Designing a minibinder against an OmpR family regulator

A phenylalanine on a helix, surrounded by binder side chains, was the landmark of this site on a DNA-binding OmpR family response regulator from Niveibacterium. All structures and binding effects here were computed, and none was measured.

Target: MAKRVLILDPDESIVVSLEFLLHRAGYTVLVADAASSLLDQIVNEAPDVVVLADEQRQGADGFELCRAVCAERPAPPVLMLASRARDADAAKARAVGAADFLAKPFPTRDFLERIARLASEVV

Starting 91-residue minibinder: MKEEYEKVAKKLLKLRKKFGLPYSEVDPDDLSDEELSTMEKVLKEFVKLLRKANKDNFELDEKDDKKFEEAMDIYFHILSLVERKRRREEQ

Modelled complex:
């Protein structure tokens, strides 16, 4: 079965682009409807990797969403996407349990390699 | 879809050459309104193409992974520049 990647990013252009990239690489892609439904989708869809933007709409906090995902059982690995490359944000991502952190814009190959690594780490 | 992709990819390469993407640092505040509008047009064209490809389970028929990755890398850089410019204008 193809590995499953769930994406939550408020930037529709990012979502469309990542969906295409991941599909081309052979993944099943799931797009989260909203921050409020993320945990329910993780339970229902059982993704192998979650891609989660640090910036969210309507007061949602991407770092707190990451913390919540990492508290699930089972907890899929989270790749956080950041709007800017800041050392404090990378440290915060690690502190909330993110498996990896990647700043926009990122090399396409780097993104795909990180997804492949996280998808292969499933126990 | 190959012909449509190649047209957009050529536009991305022109923007790459003009601005030195992805390797040079471009300050969003140095973009003219015309340059920003051009970038937004190219982004819109590429997003529309990707949406159609996603919907139809359609390949863009780009066999060279390096060439495709280059186009995507340019696209992500331009997307970031436009987002950063628009964010600064809101402040």
């Amino acid at each position: 079965m193809a590995k499953r990647v769930l994406i939550l990013d408020p930037d529709e252009s990012i979502v469309v682009s990542l969906e295409f990239l991941l599909h081309r690489a052979g993944y099943t892609v799931l797009v989260a409807d909203a921050a409020s439904s993320l945990l329910d989708q993780i339970v229902n869809e059982a993704p192998d990797v979650v891609v989660l933007a640090d910036e969210q709409r309507q007061g949602a906090d991407g770092f707190e969403l990451c913390r919540a995902v990492c508290a699930e059982r089972p907890a899929p690995p989270v790749l956080m996407l950041a709007s800017r490359a800041r050392d404090a944000d990378a440290a915060k991502a690690r502190a909330v349990g993110a498996a990896d952190f990647l700043a926009k814009p990122f090399p396409t190959r780097d993104f795909l390699e990180r997804i492949a690594r996280l998808a292969s780490e499933v126990v | 879809m190959k012909e449509e992709y190649e047209k957009v990819a050529k536009k991305l390469l022109k923007l790459r050459k003009k601005f030195g993407l992805p390797y040079s640092e471009v300050d969003p505040d140095d973009l003219s309104d015309e340059e920003l509008s051009t970038m937004e047009k190219v982004l819109k064209e590429f997003v529309k193409l990707l949406r159609k490809a996603n919907k139809d389970n359609f390949e863009l028929d780009e066999k060279d992974d390096k060439k495709f990755e280059e186009a995507m890398d340019i696209y992500f850089h331009i997307l970031s520049l436009v987002e950063r410019k628009r964010r600064r204008e809101e402040q």

The binder met that residue, target F20, with its second and third helices and the loop between them. Each mutant was built on the incumbent, the best design so far. Substituted positions are always the binder's, and the residues they touch are the target's.

1. L to F at position 50 came with R to L at 87. L50 had rested on target S17 and F20, and R87 had a salt bridge with E55. The way I see it, the pair was a non-event for predicted binding, so the incumbent stayed. F50 added V16 while L87 lost steady contact, changes that were perhaps minor or offsetting.

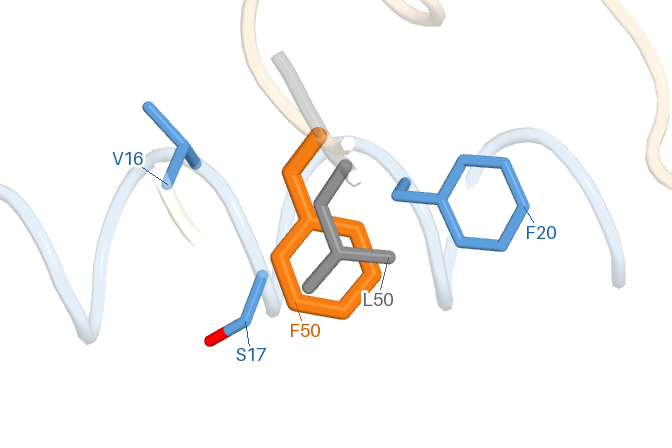
L to F at position 50, with the old side chain gray, the new one orange and target V16, S17 and F20 blue. Throughout, dashed lines are the polar contacts of just the one model drawn; some don't hold up in repeat predictions, and the text doesn't count them.

2. Y to V at position 75 came with L to I at 79. Y75 had hydrogen-bonded to target S17 and the S13 backbone, and L79 had touched S13 and I14. In simulations, this mutant was predicted to bind about as favorably as the incumbent. I79 kept both partners while V75 only grazed S17, suggesting that the tyrosine's hydrogen bonds were dispensable.

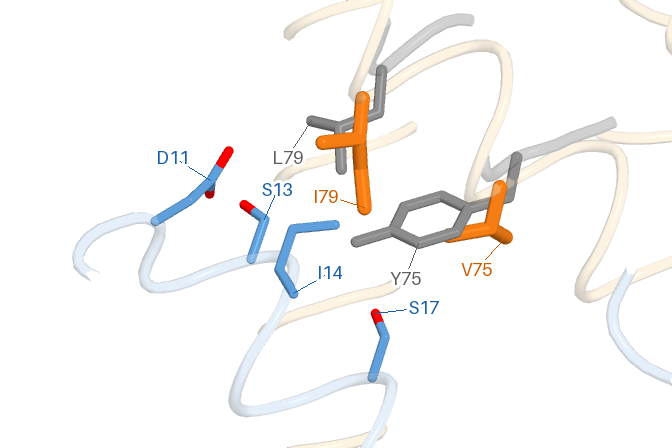
Y to V at position 75 and L to I at 79, near target S13, I14 and S17.

3. L to E at position 50 and F to K at 68 replaced two neighbors of target F20, with F68 also touching L21 and R24. The pair was worth a look because it severely impaired predicted binding. No reliable pose emerged, plausibly because burying charges against a hydrophobic patch is costly.

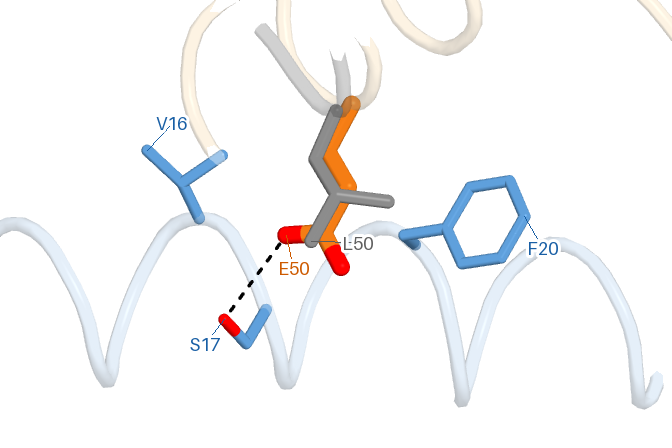
L to E at position 50, near target V16, S17 and F20.

4. N to F at position 54 came with D to E at 73. N54 had hydrogen-bonded to the target's V16 backbone, and D73 to T108 and its backbone. This form was predicted to grip far less tightly. F54 lay against E19 and H23, and E73 against P107. Losing short, well-placed hydrogen-bonding groups probably hurt, though neither substitution was isolated.

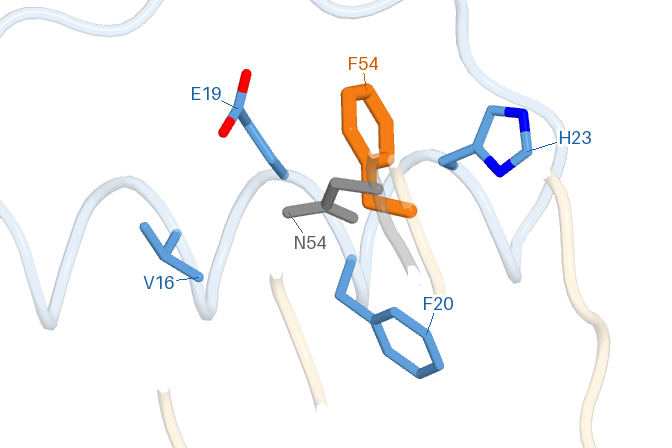
N to F at position 54, near target V16, E19, F20 and H23.

5. R to M at position 51 came with F to P at 68. R51 had paired with target E12 and touched V16, while F68 had covered F20, L21 and R24. Computed binding was weaker. M51 kept only V16, and P68 lost L21. The missing salt bridge or proline's strain on the third helix could have been responsible.

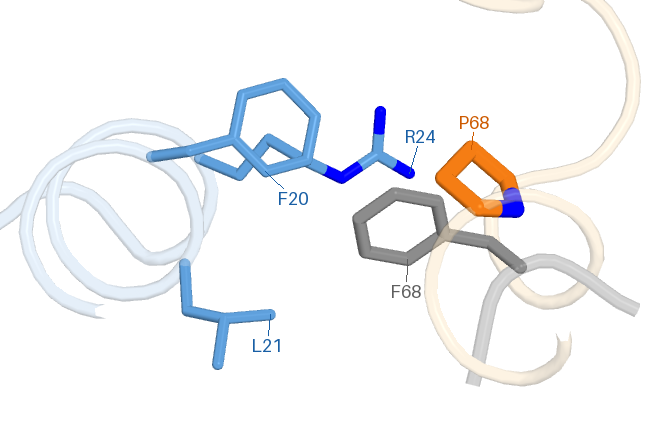
F to P at position 68, near target F20, L21 and R24.

6. L to V at position 60 came with F to Y at 76. The loop's L60 had touched target F20, and F76 had nestled among I14, S17, L21 and F106. As I read it, predicted binding hardly moved. Both kept their partners, V60 reached R24, and Y76 hydrogen-bonded to S17. Binder Y75 lost its own bond to S17, so this may have been an even trade.

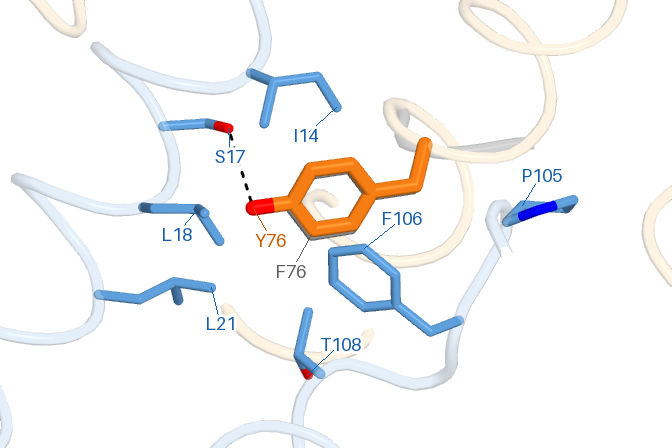
F to Y at position 76, near target I14, S17, L21 and F106.

7. L to D at position 50 and A to E at 53 changed two residues lying against target F20. In simulations, this mutant's computed binding was far less favorable than the incumbent's. It could not be placed with confidence, which again suggested that charge suited this aromatic surface poorly.

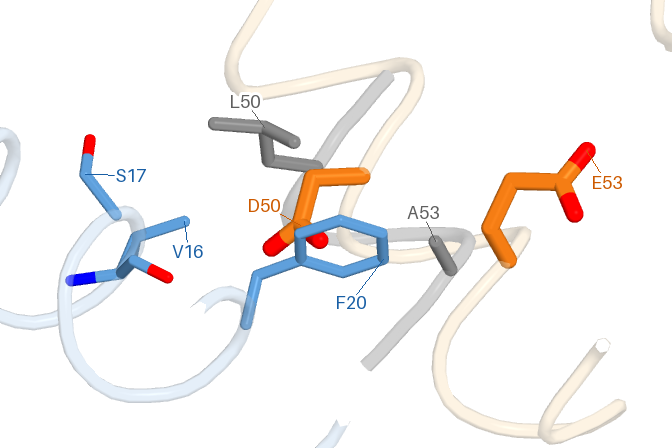
L to D at position 50 and A to E at 53, laid onto the incumbent's pose near target V16, S17 and F20.

8. E to M at position 69 came with M to H at 72. Both originals had touched target T108, and M72 also L21. The pair left predicted binding essentially unmoved. M69 extended to R109 and L112, and H72 hydrogen-bonded to S17 as binder Y75 gave up that bond, possibly another even trade.

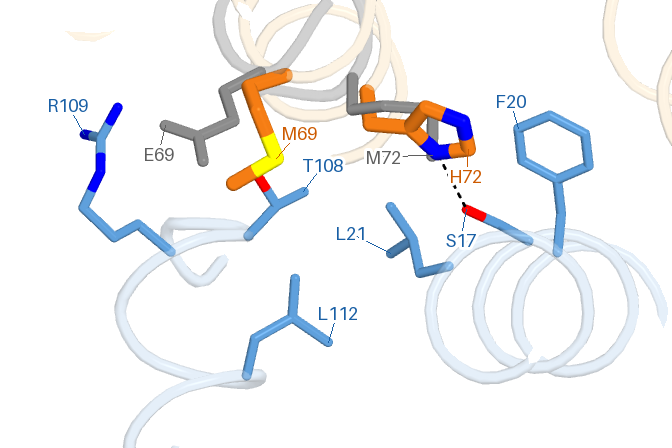
E to M at position 69 and M to H at 72, near target S17, L21, T108 and R109.

9. A to H at position 53 came with Y to I at 75. A53 had touched target F20, and Y75 had bonded to S13 and S17. This form's modelled grip was far weaker. H53 still met F20, and I75 only brushed S17. The contacts did not explain so large a loss, but since valine had been tolerated at 75, I suspected histidine's bulk or polarity at 53.

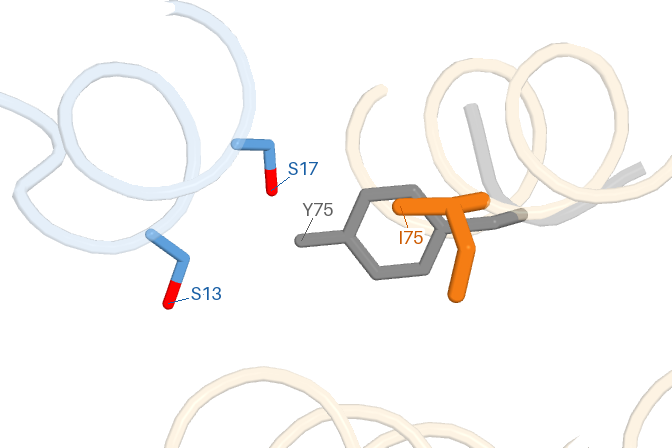
Y to I at position 75, near target S13 and S17.

10. F to M at position 68 and F to L at 76 replaced the rings facing target F20, L21 and R24 and the I14/F106 patch, respectively. Computed binding was about unaltered. M68 retained F20 and R24, while L76 merely skimmed its neighbors, so neither ring appeared essential.

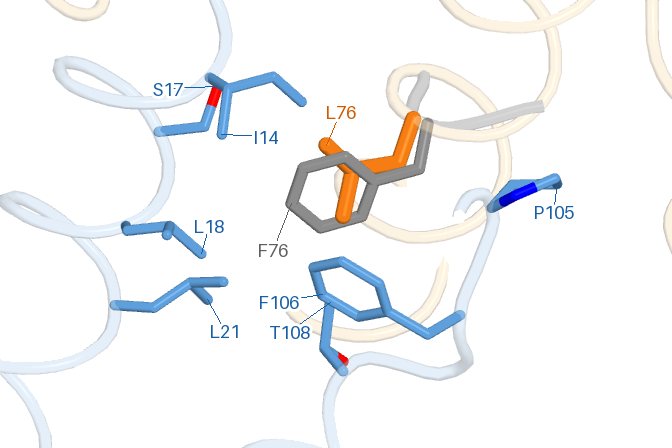
F to L at position 76, near target I14, S17, P105 and F106.

11. L to I at position 60 and F to T at 68 altered two more contacts with target F20. To my eye, this was a non-event for predicted binding. Both still touched F20, and T68 hydrogen-bonded to R24, perhaps making up for its lost contact with L21.

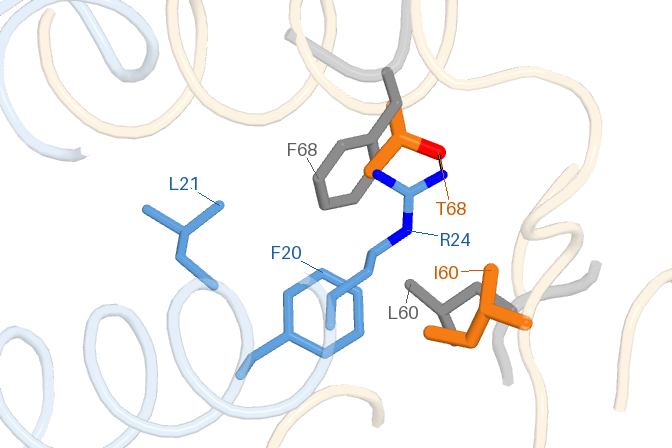
L to I at position 60 and F to T at 68, near target F20, L21 and R24.

12. N to H at position 54 and D to F at 73 replaced the residues bonded to target V16 and T108. Simulations predicted much less favorable binding for this mutant than for the incumbent. H54 leaned on E19 and H23, and F73 on F106 and P107. The new packing apparently could not replace the hydrogen bonds.

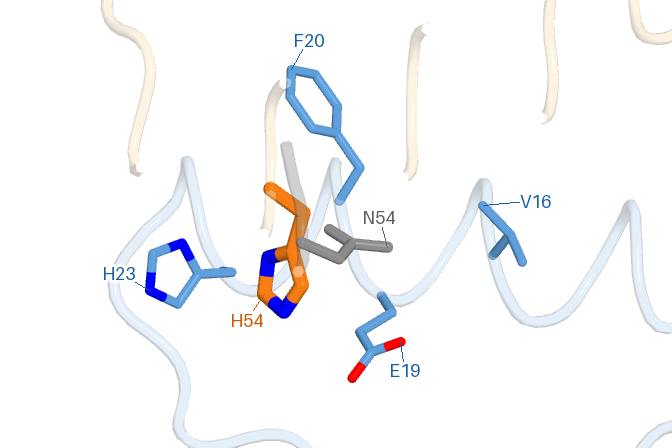
N to H at position 54, near target V16, E19, F20 and H23.

13. A to L at position 71 came with E to N at 83. A71 had no steady target contact, while E83 sat near the likewise negative D11. The pair improved predicted binding and became the incumbent. N83 hydrogen-bonded to D11, so turning repulsion into attraction was the likely reason. L71 made no lasting contact either, though it might have helped the binder's fold.

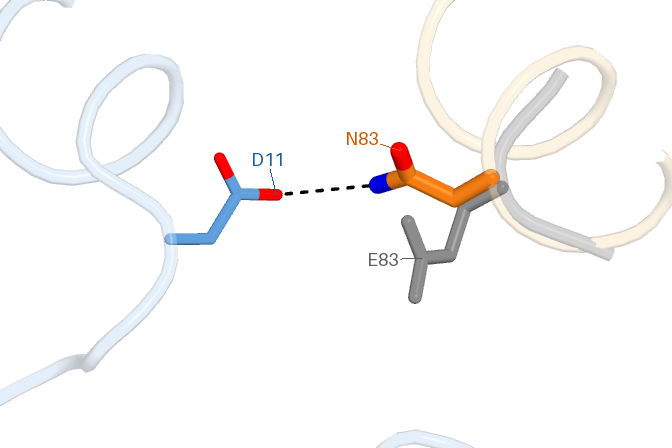
E to N at position 83, near target D11.

14. R to Y at position 51 and N to A at 54 were made with L71 and N83 in place. R51 had paired with target E12, and N54 had bonded to E19 and the V16 and F20 backbones. This form was expected to grip less tightly. Y51 touched only V16 and A54 only F20, pointing to the lost polar interactions.

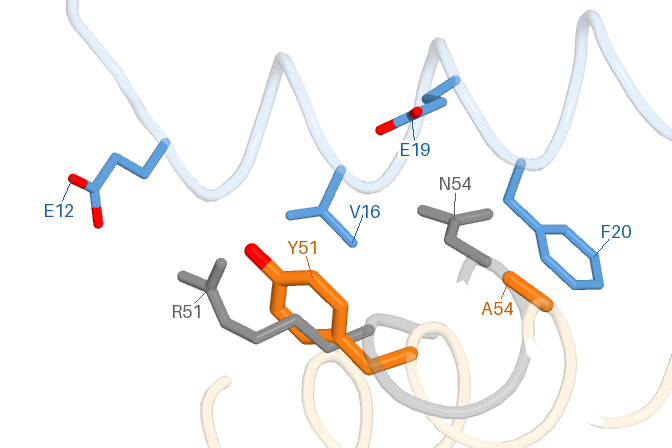
R to Y at position 51 and N to A at 54, near target E12, V16, E19 and F20.

15. L to V at position 60 came with F to M at 76. L60 had touched target F20, and F76 had touched I14, S17 and F106. Computed binding weakened. Both replacements made only glancing contacts. Loosening two spots at once may have mattered, but V60 and a loosely fitting L76 had each been tolerated earlier, so the cause remained uncertain.

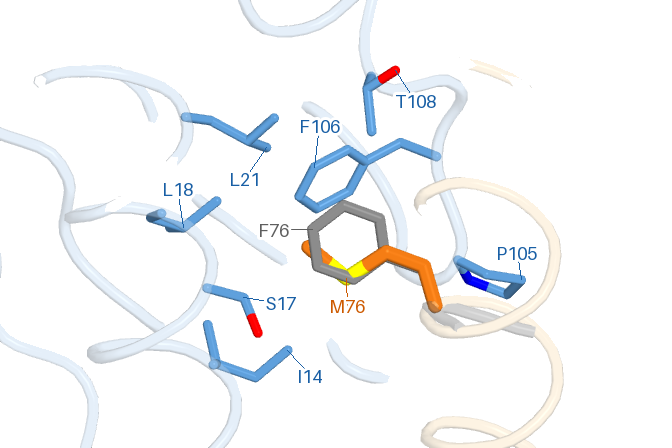
F to M at position 76, near target I14, S17, L21 and F106.

16. F to I at position 68 came with Y to F at 75. F68 had covered target F20, L21 and R24, while Y75 had touched S17 and bonded to the S13 backbone. The way I see it, this was a gain for predicted binding, and it became the incumbent. I68 kept F20, F75 kept S17, and binder F58 settled against F20 and H23. A smaller residue at 68 may have made room for that loop residue, or shedding the hydroxyl may have eased burial at 75.

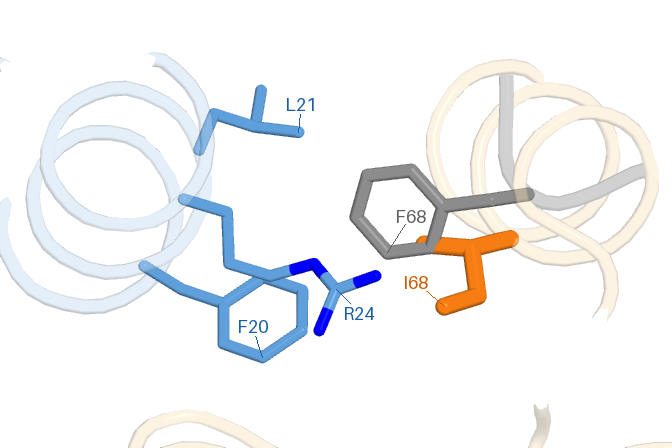
F to I at position 68, near target F20, L21 and R24.

17. N to Y at position 54 and D to Y at 73 replaced the hydrogen-bonding partners of target V16 and T108. In simulations, this mutant was predicted to bind less favorably than the incumbent. Y54 shifted to E19 and H23, while Y73 lay on F106 and P107 and bonded to T108 through its own backbone. The rings probably could not reproduce the short side chains' geometry.

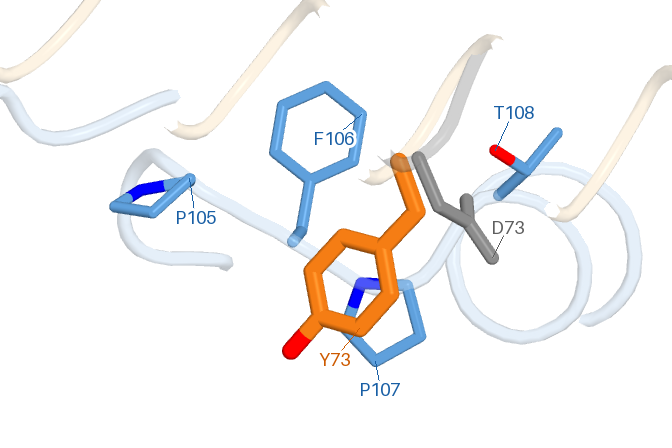
D to Y at position 73, near target F106, P107 and T108.

The best design overall was mutant 16, carrying F to I at position 68, A to L at 71, Y to F at 75 and E to N at 83.

Final sequence: MKEEYEKVAKKLLKLRKKFGLPYSEVDPDDLSDEELSTMEKVLKEFVKLLRKANKDNFELDEKDDKKIEELMDIFFHILSLVNRKRRREEQ

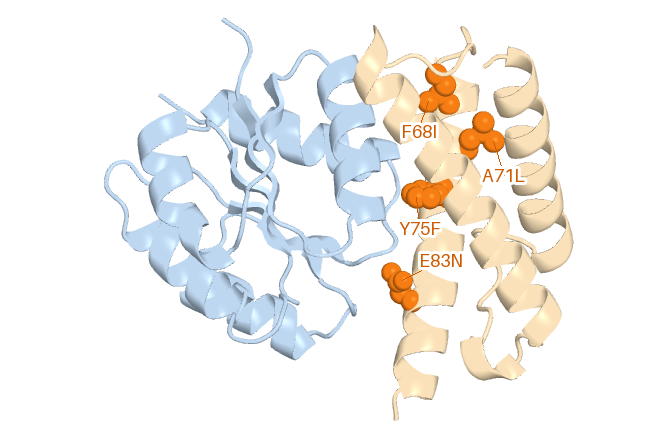
The final complex, with the target pale blue, the binder pale orange and the side chains that differ from the start as orange spheres.

The predictions favored a largely hydrophobic collar around target F20, made of binder L50, a small A53, F58, L60 and I68. Position 68 accepted several uncharged side chains, but mutants with charges in this collar, histidine at 53 or proline at 68 fared poorly. Beside target S17 and I14, the favored design placed phenylalanines at 75 and 76, though both positions allowed some variation.

Around that core, the predictions favored specific polar partners: binder N54 for the target's V16 backbone, D73 for T108, R51 for E12, and a neutral N83 rather than an acid beside D11. Every mutant that replaced R51, N54 or D73 lost predicted binding, and larger residues at 54 and 73 together were especially worth avoiding. Because all substitutions came in pairs, these single-position preferences remain inferences.